# Side-chain replacements in a minibinder against a DUF861 protein

The target is a DUF861 domain-containing protein from Actinomycetes: MPSVKPASADVKFTPCAYVTAETLIEGDPQEREHTYFARDGFVIGAWEAQPYTEHIDAYPSDEFCTVLRGSVTLTADEGESHTFKAGESFTIEAGWAGTWRVHEPFLKLFAAASPN

The starting design is a 68-residue minibinder: RLMTAAAVIRSAELSYEEALEKVEGRDPEAEAEVRRQREEFEDLSESEQAERLPEMQQLLIDIMDAQQ

This is the structural model for those sequences.
């Protein structure tokens, strides 16, 4: 049944593993997540991690993110760099390649969709 | 971020390990349920695993919460 639910981060999180040994540059992400909604390549959730750095070859989704705690710096392979902190929102397009660096304990809300 | 098939499998394994650590050796009925959920999940196709991972993770949360 269709519903309306809070997207509050005051929920139970579970371990997850988006980061692999092959993509990890530094740190131990200790990722955890909560999924509010998932259907046919469209996911809305919360994700948290400890400080780490990863290189992403091609981001798998078009995505909207809102940072709730901490900060992250995205540096494109082409060189442009952007830092986002608590209270800020940003987008990532599928196929983006670059470095994702979490600076301190980090929490975001996100909505991610398959580009196809 | 959308998960790869490998990430789905790895995330599920981490979720089972967390639930088993909480219930194993403490609640035989809960432990059996966690192991049953794991077996059911592992029998799914890759596409079904990706679709059902959040549901399975929530069932594990519910089992762990019942340990209060």
């Amino acid at each position: 049944m269709p519903s309306v639910k809070p997207a509050s981060a005051d929920v139970k999180f579970t371990p997850c593993a988006y980061v692999t040994a092959e993509t990890l540059i530094e740190g131990d992400p200790q990722e955890r997540e909560h999924t509010y909604f998932a259907r046919d390549g469209f996911v809305i959730g919360a994700w948290e991690a400890q400080p780490y750095t990863e290189h992403i070859d091609a981001y798998p989704s078009d995505e909207f993110c809102t940072v709730l705690r901490g900060s992250v710096t995205l540096t494109a392979d082409e060189g442009e760099s952007h830092t986002f902190k608590a209270g800020e929102s940003f987008t990532i397009e599928a196929g983006w390649a670059g470095t994702w660096r979490v600076h301190e304990p980090f929490l975001k809300l996100f909505a991610a969709a398959s580009p196809n | 971020r959308l998960m790869t098939a490998a990430a789905v499998i790895r995330s599920a394994e981490l979720s089972y390990e967390e639930a088993l650590e909480k219930v194993e050796g403490r609640d035989p009925e809960a432990e059996a349920e966690v192991r049953r959920q794991r077996e059911e999940f592992e029998d799914l196709s890759e596409s079904e695993q990706a679709e059902r991972l959040p549901e399975m993770q929530q069932l594990l949360i519910d089992i762990m919460d019942a340990q209060q």

In the starting model, the binder's N-terminal loop lies against target Y18, V43, Y59, P60, S61 and S114, with the acidic E54 and E63 alongside. Binder helices 1 and 3 follow the target loop running from K12 to Y18, forming salt bridges to target R32 and K12, respectively. Every structure and binding effect here is computed, not measured. Each round makes its replacements on the running best binder.

## Round 1: L2I, E18R

Binder L2 rests against target V43, P60, S61 and S114, while binder E18 touches target P15 and pairs with R32. With isoleucine and arginine in their places, predicted binding is far weaker, and no reliable pose emerges. Arginine may repel target R32, and a β-branched residue may fit position 2 poorly.

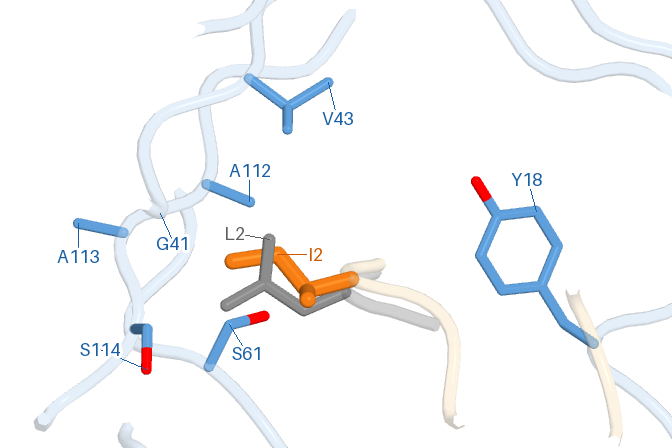
L2I near target V43, S61 and S114, with the old side chain gray, the new one orange and target residues blue. These views use one predicted model apiece and draw its polar contacts as dashes; the text follows the consensus of the predictions, so the two can differ.

## Round 2: L2P, S11T, E39Q, M64E

Besides L2, this round replaces S11, which contacts target C16 and hydrogen-bonds to the A17 backbone. Binder E39 and M64 have no lasting contacts. The variant underperforms badly in silico. Threonine preserves serine's interactions, but proline reaches only target P60, so lost leucine packing is a likely cause.

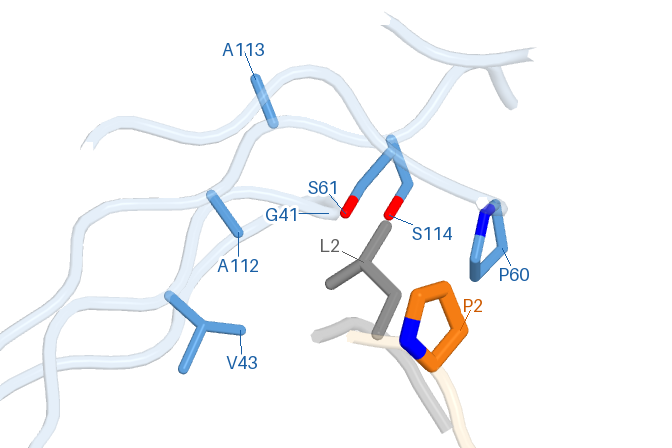
L2P among target V43, P60, S61 and S114.

## Round 3: L2K, E18M

Lysine replaces the leucine lying on target V43, and methionine replaces the partner of target R32. Predicted binding is sharply reduced. K2 retains only target P60, and M18 lies on target T14 and P15 without a salt bridge. The new packing apparently cannot make up for these losses.

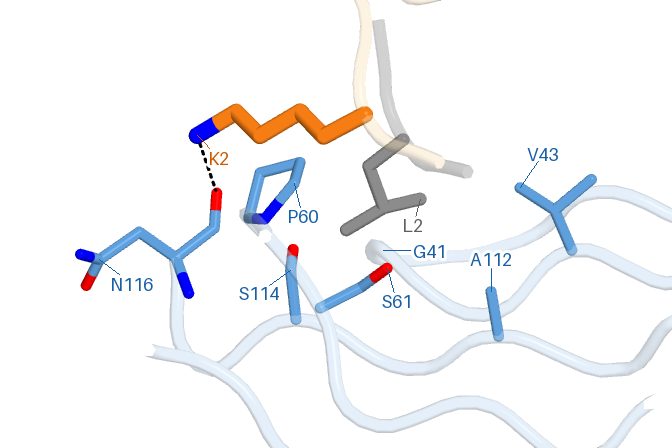
L2K beside target V43, P60 and S61.

## Round 4: S11T, M56A

S11 bonds to the backbone of target A17, whereas binder M56 makes no sustained contact. This pair outperforms the start in silico and becomes the running best. T11 keeps the bond, and binder Q57 gains one to target E33, though Q57 and L14 each lose some packing. Neither replacement can be credited alone.

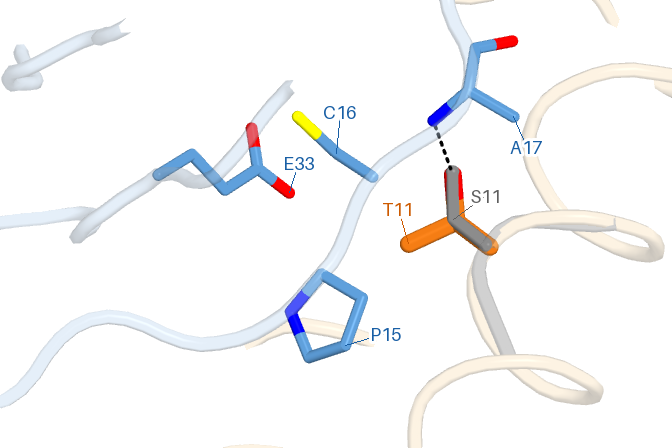
S11T beside target C16, A17 and E33.

## Round 5: L2W, E18Y, I61H, D65E

L2 and E18 become aromatic. Also replaced are I61, lying on target K12 and T14, and D65, the charge partner of that lysine. The set is predicted to be severely damaging, and the binder cannot be placed with confidence. Crowding by tryptophan and loss of the bridge to target R32 are plausible causes.

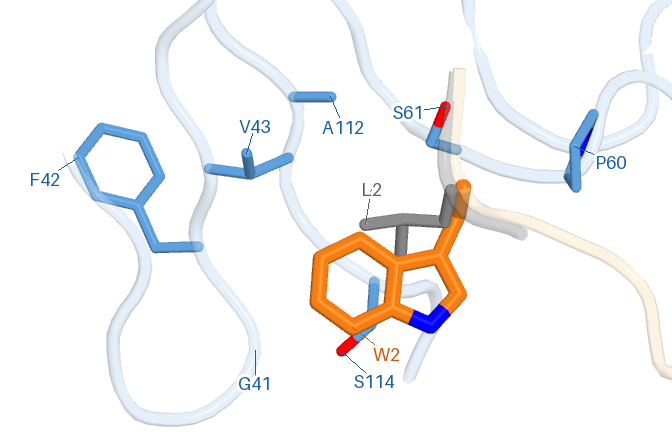
L2W near target G41, V43, S61 and S114.

## Round 6: R1W, T11W, L14M, Q58H

R1 lies against target Y18, Y59 and P60, pairs with E54, and hydrogen-bonds through its own backbone to Y18 and E63. Binder T11 and L14 cover target P15 to A17, and binder Q58 grazes target H34. Replacing all four is expected to reduce affinity greatly. No dependable pose remains, perhaps because the tryptophans supply neither arginine's charge nor threonine's hydroxyl.

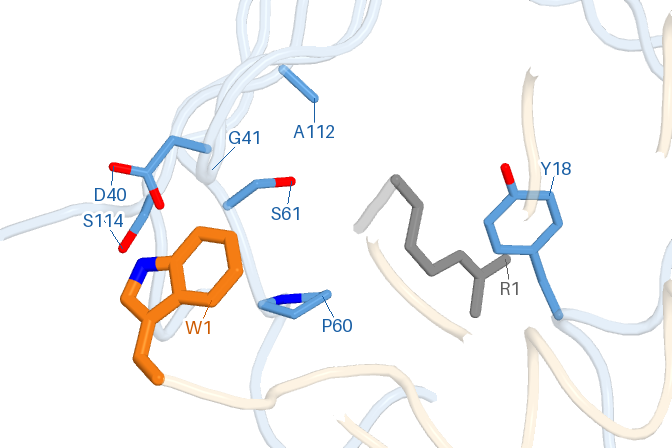
R1W, overlaid on the earlier pose, near target Y18, P60 and S61.

## Round 7: A7G, M64Q

A7 only brushes target A17, and binder M64 has no stable partner. Predicted binding is improved, and both replacements carry forward. G7 stays marginal, but Q64 lies along target K12 and hydrogen-bonds to the F13 backbone. Binder L60 and Q68 also reach target T14 and K12, while some contacts elsewhere lapse. An amide suits exposed backbone, though its contribution is not isolated here.

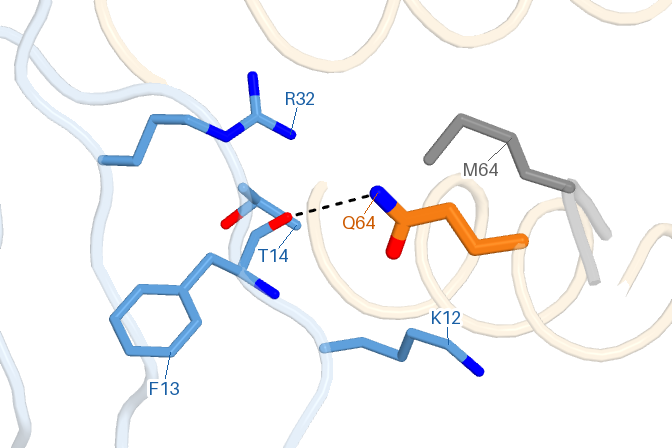
M64Q beside target K12, F13 and T14.

## Round 8: E18F, D65Q

These two acids form salt bridges with target R32 and K12, respectively. Neutralizing both leaves predicted binding much weaker. F18 settles against target P15 and R32, Q65 loses steady contact, and binder L2 slips off target V43 and S61. Aromatic packing seems a poor substitute for the charge pairs.

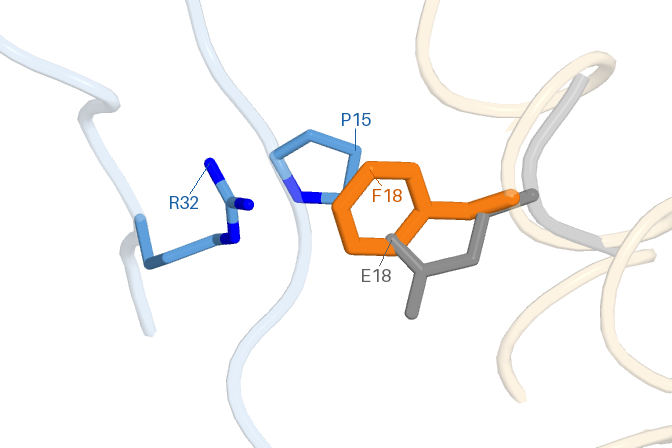
E18F beside target P15 and R32.

## Round 9: S15V, Q64E

S15 skims target T14 and P15, while binder Q64 engages target K12 and F13. The replacements are predicted to be tolerated, with no clear gain, so the running best stands. V15 rests on target P15, and E64 only grazes target K12 and R32. Added packing may offset the lost backbone bond.

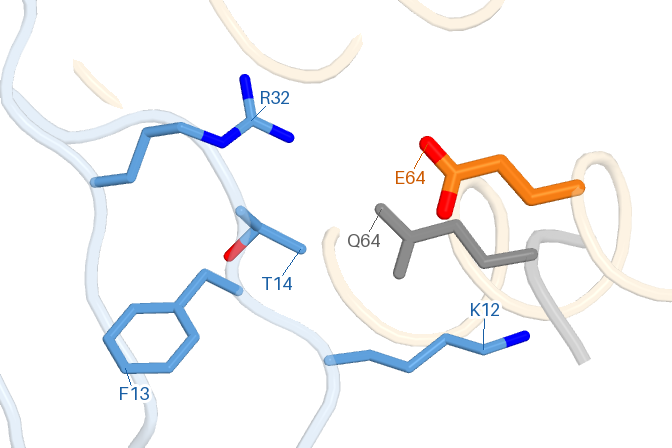
Q64E near target K12, F13 and R32.

## Round 10: T11V, S15I

T11 hydrogen-bonds to the target A17 backbone, and binder S15 sits at the interface edge. Making both aliphatic is expected to reduce affinity substantially. V11 still touches target C16 but loses the bond, while I15 meets target P15. Valine has nearly threonine's shape, which points to the missing hydroxyl, although isoleucine's bulk could contribute.

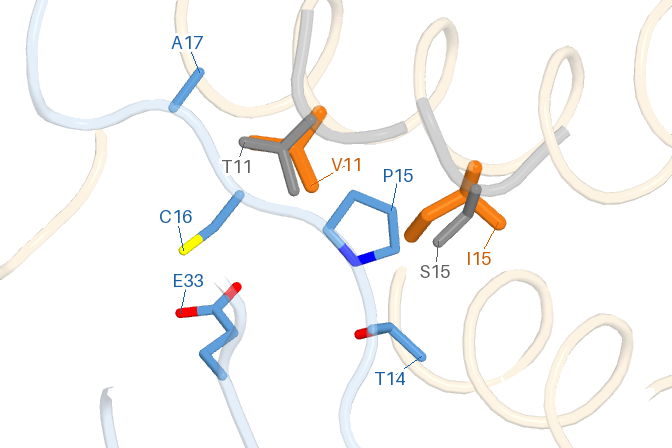
T11V and S15I along target P15, C16 and A17.

## Round 11: V8K, T11S, L44A, S45D

Of these residues, only T11 steadily contacts the target, at C16 and A17. The combination is predicted to be advantageous and becomes the running best. S11 keeps both interactions. Binder L2 adds target A112 and Q57 regains packing on target T14, while L14 leaves target C16. Removing exposed hydrophobic side chains might help, but the contacts do not settle the cause.

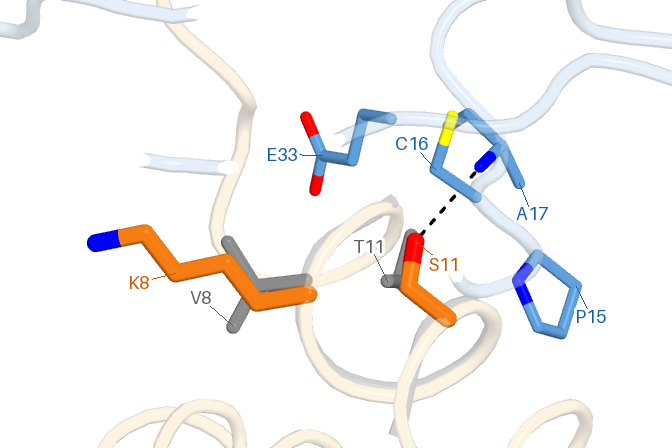
T11S and V8K, with target C16, A17 and E33.

## Round 12: R1K, L2E, S15P, L60A

R1 and L2 flank target P60, binder S15 skims the target loop, and binder L60 touches target T14. Predicted binding is greatly reduced, with no trustworthy pose. Glutamate probably suits leucine's partly nonpolar niche poorly, and proline may disrupt helix 1.

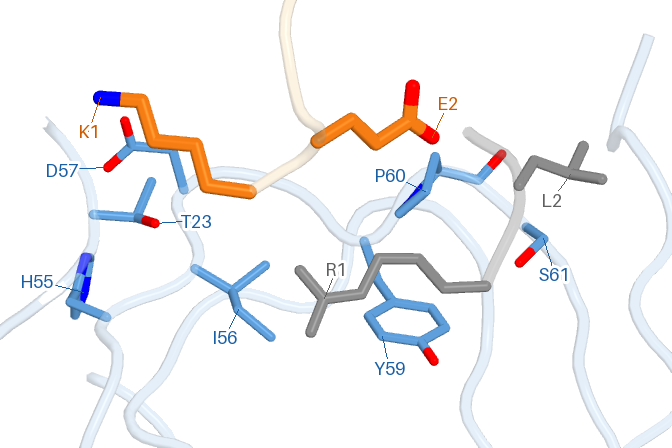
R1K and L2E, overlaid on the earlier pose, near target Y59, P60 and S61.

## Round 13: E18L, Q64Y

E18 pairs with target R32, and binder Q64 bonds to the target F13 backbone. The variant underperforms in silico, though less severely than earlier ones lacking E18. L18 contacts target P15, while Y64 lies on target K12 and hydrogen-bonds to R32. That bond may partly compensate for the missing salt bridge.

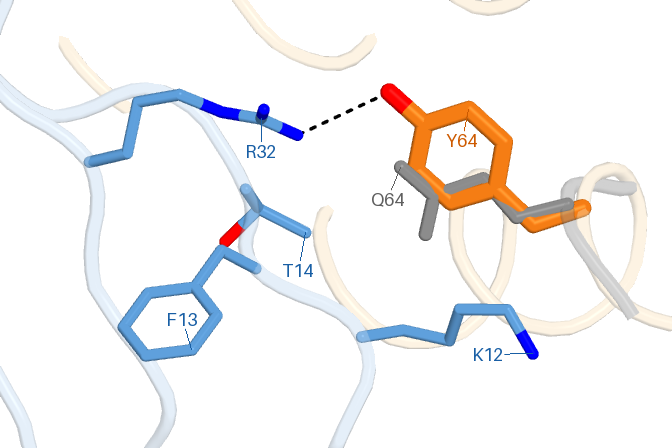
Q64Y beside target K12, F13 and R32.

## Round 14: M3V, G7I

M3 leans on target Y18, and binder G7 lightly touches target A17. Two β-branched replacements make predicted binding far weaker and leave the pose uncertain. Valine may be too short to reach the tyrosine ring, or isoleucine too large for position 7.

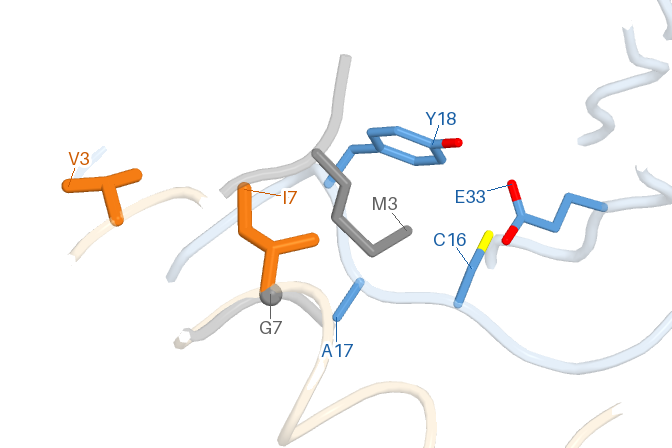
M3V and G7I, overlaid on the earlier pose, near target A17 and Y18.

## Round 15: G7A, Q64M

G7, beside target A17, and Q64, on target K12 and F13, revert to their starting identities. Predicted binding is essentially unchanged, and the running best is retained. M64 contacts target K12 without the F13 bond, while binder R1 regains its backbone bond to target Y18. The benefit seen in round 7 therefore seems to depend on the surrounding sequence.

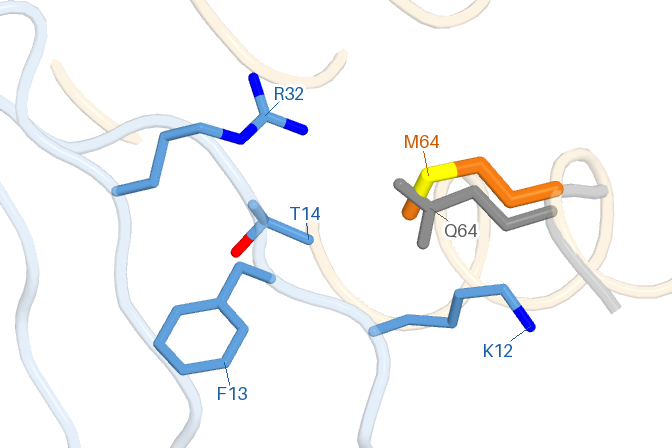
Q64M near target K12, F13 and T14.

## Round 16: M3E, L60K

Charged residues replace M3 and L60, which lie on target Y18 and T14, respectively. The pair is predicted to be highly damaging, and no convincing pose forms. Both sites probably prefer nonpolar side chains, since partly burying a charge costs hydration.

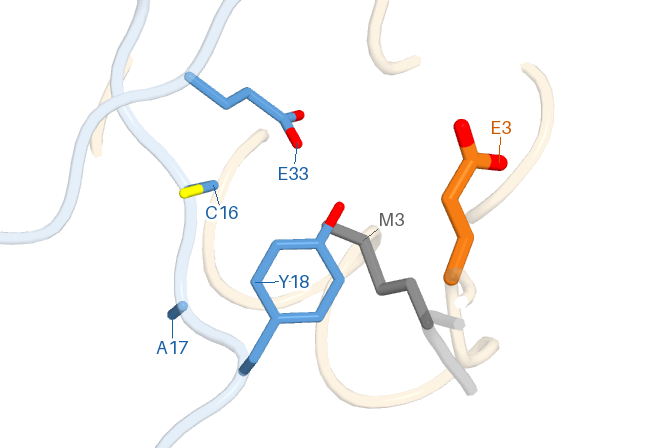
M3E beside target A17 and Y18.

## Round 17: G7P, L14D

Both positions are in helix 1, with G7 grazing target A17 and L14 covering target P15. The variant underperforms by a wide margin in silico and has no well-defined pose. Proline could distort the helix, and aspartate is unlikely to match leucine against the target's proline ring.

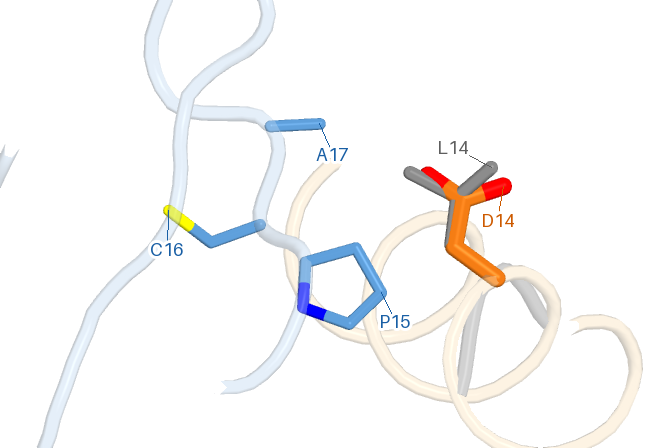
L14D, overlaid on the earlier pose, near target P15 and C16.

## The final design

The overall best comes from round 11: RLMTAAGKIRSAELSYEEALEKVEGRDPEAEAEVRRQREEFEDADESEQAERLPEAQQLLIDIQDAQQ

It carries A7G, V8K, L44A, S45D, M56A and M64Q, with position 11 back at serine. Its modelled interface is confident, and predicted binding is far stronger than at the start.

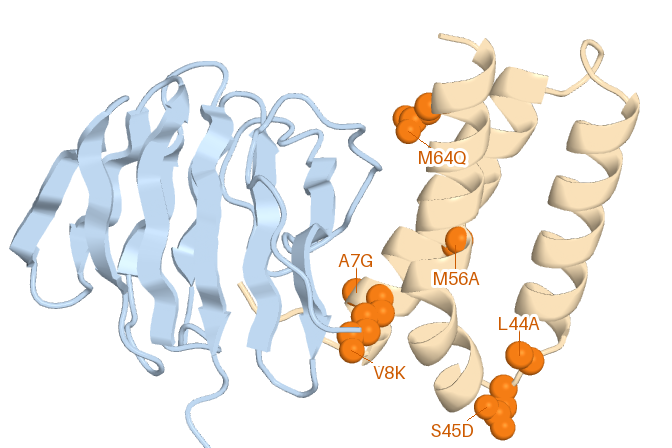
The final complex, with the target pale blue, the binder pale orange and side chains that differ from the start as orange spheres.

## What this target wants from a binder

Replacements always came in groups, so preferences at single positions are inferences. At the binder's N-terminus, the predictions favor arginine at 1 to pair with target E54, leucine at 2 against target V43 and its neighbors, and methionine at 3 on target Y18.

In helix 1, they favor glycine or alanine at 7, serine or threonine at 11 for the target A17 backbone, leucine at 14 on target P15, and glutamate at 18 opposite target R32. In helix 3, the favored arrangement has Q57 bonding to target T14 and E33, nonpolar residues at 60 and 61 over target T14, and aspartate at 65 beside target K12. Position 64 is more permissive: glutamine adds a backbone bond, but methionine and glutamate appear in variants with similar predicted binding.

The predictions disfavor replacing the first three residues, removing the hydroxyl at 11, giving up the salt bridges, charging the nonpolar contacts, or putting proline in helix 1. They favor keeping that core chemistry while varying the rim and the positions away from the target.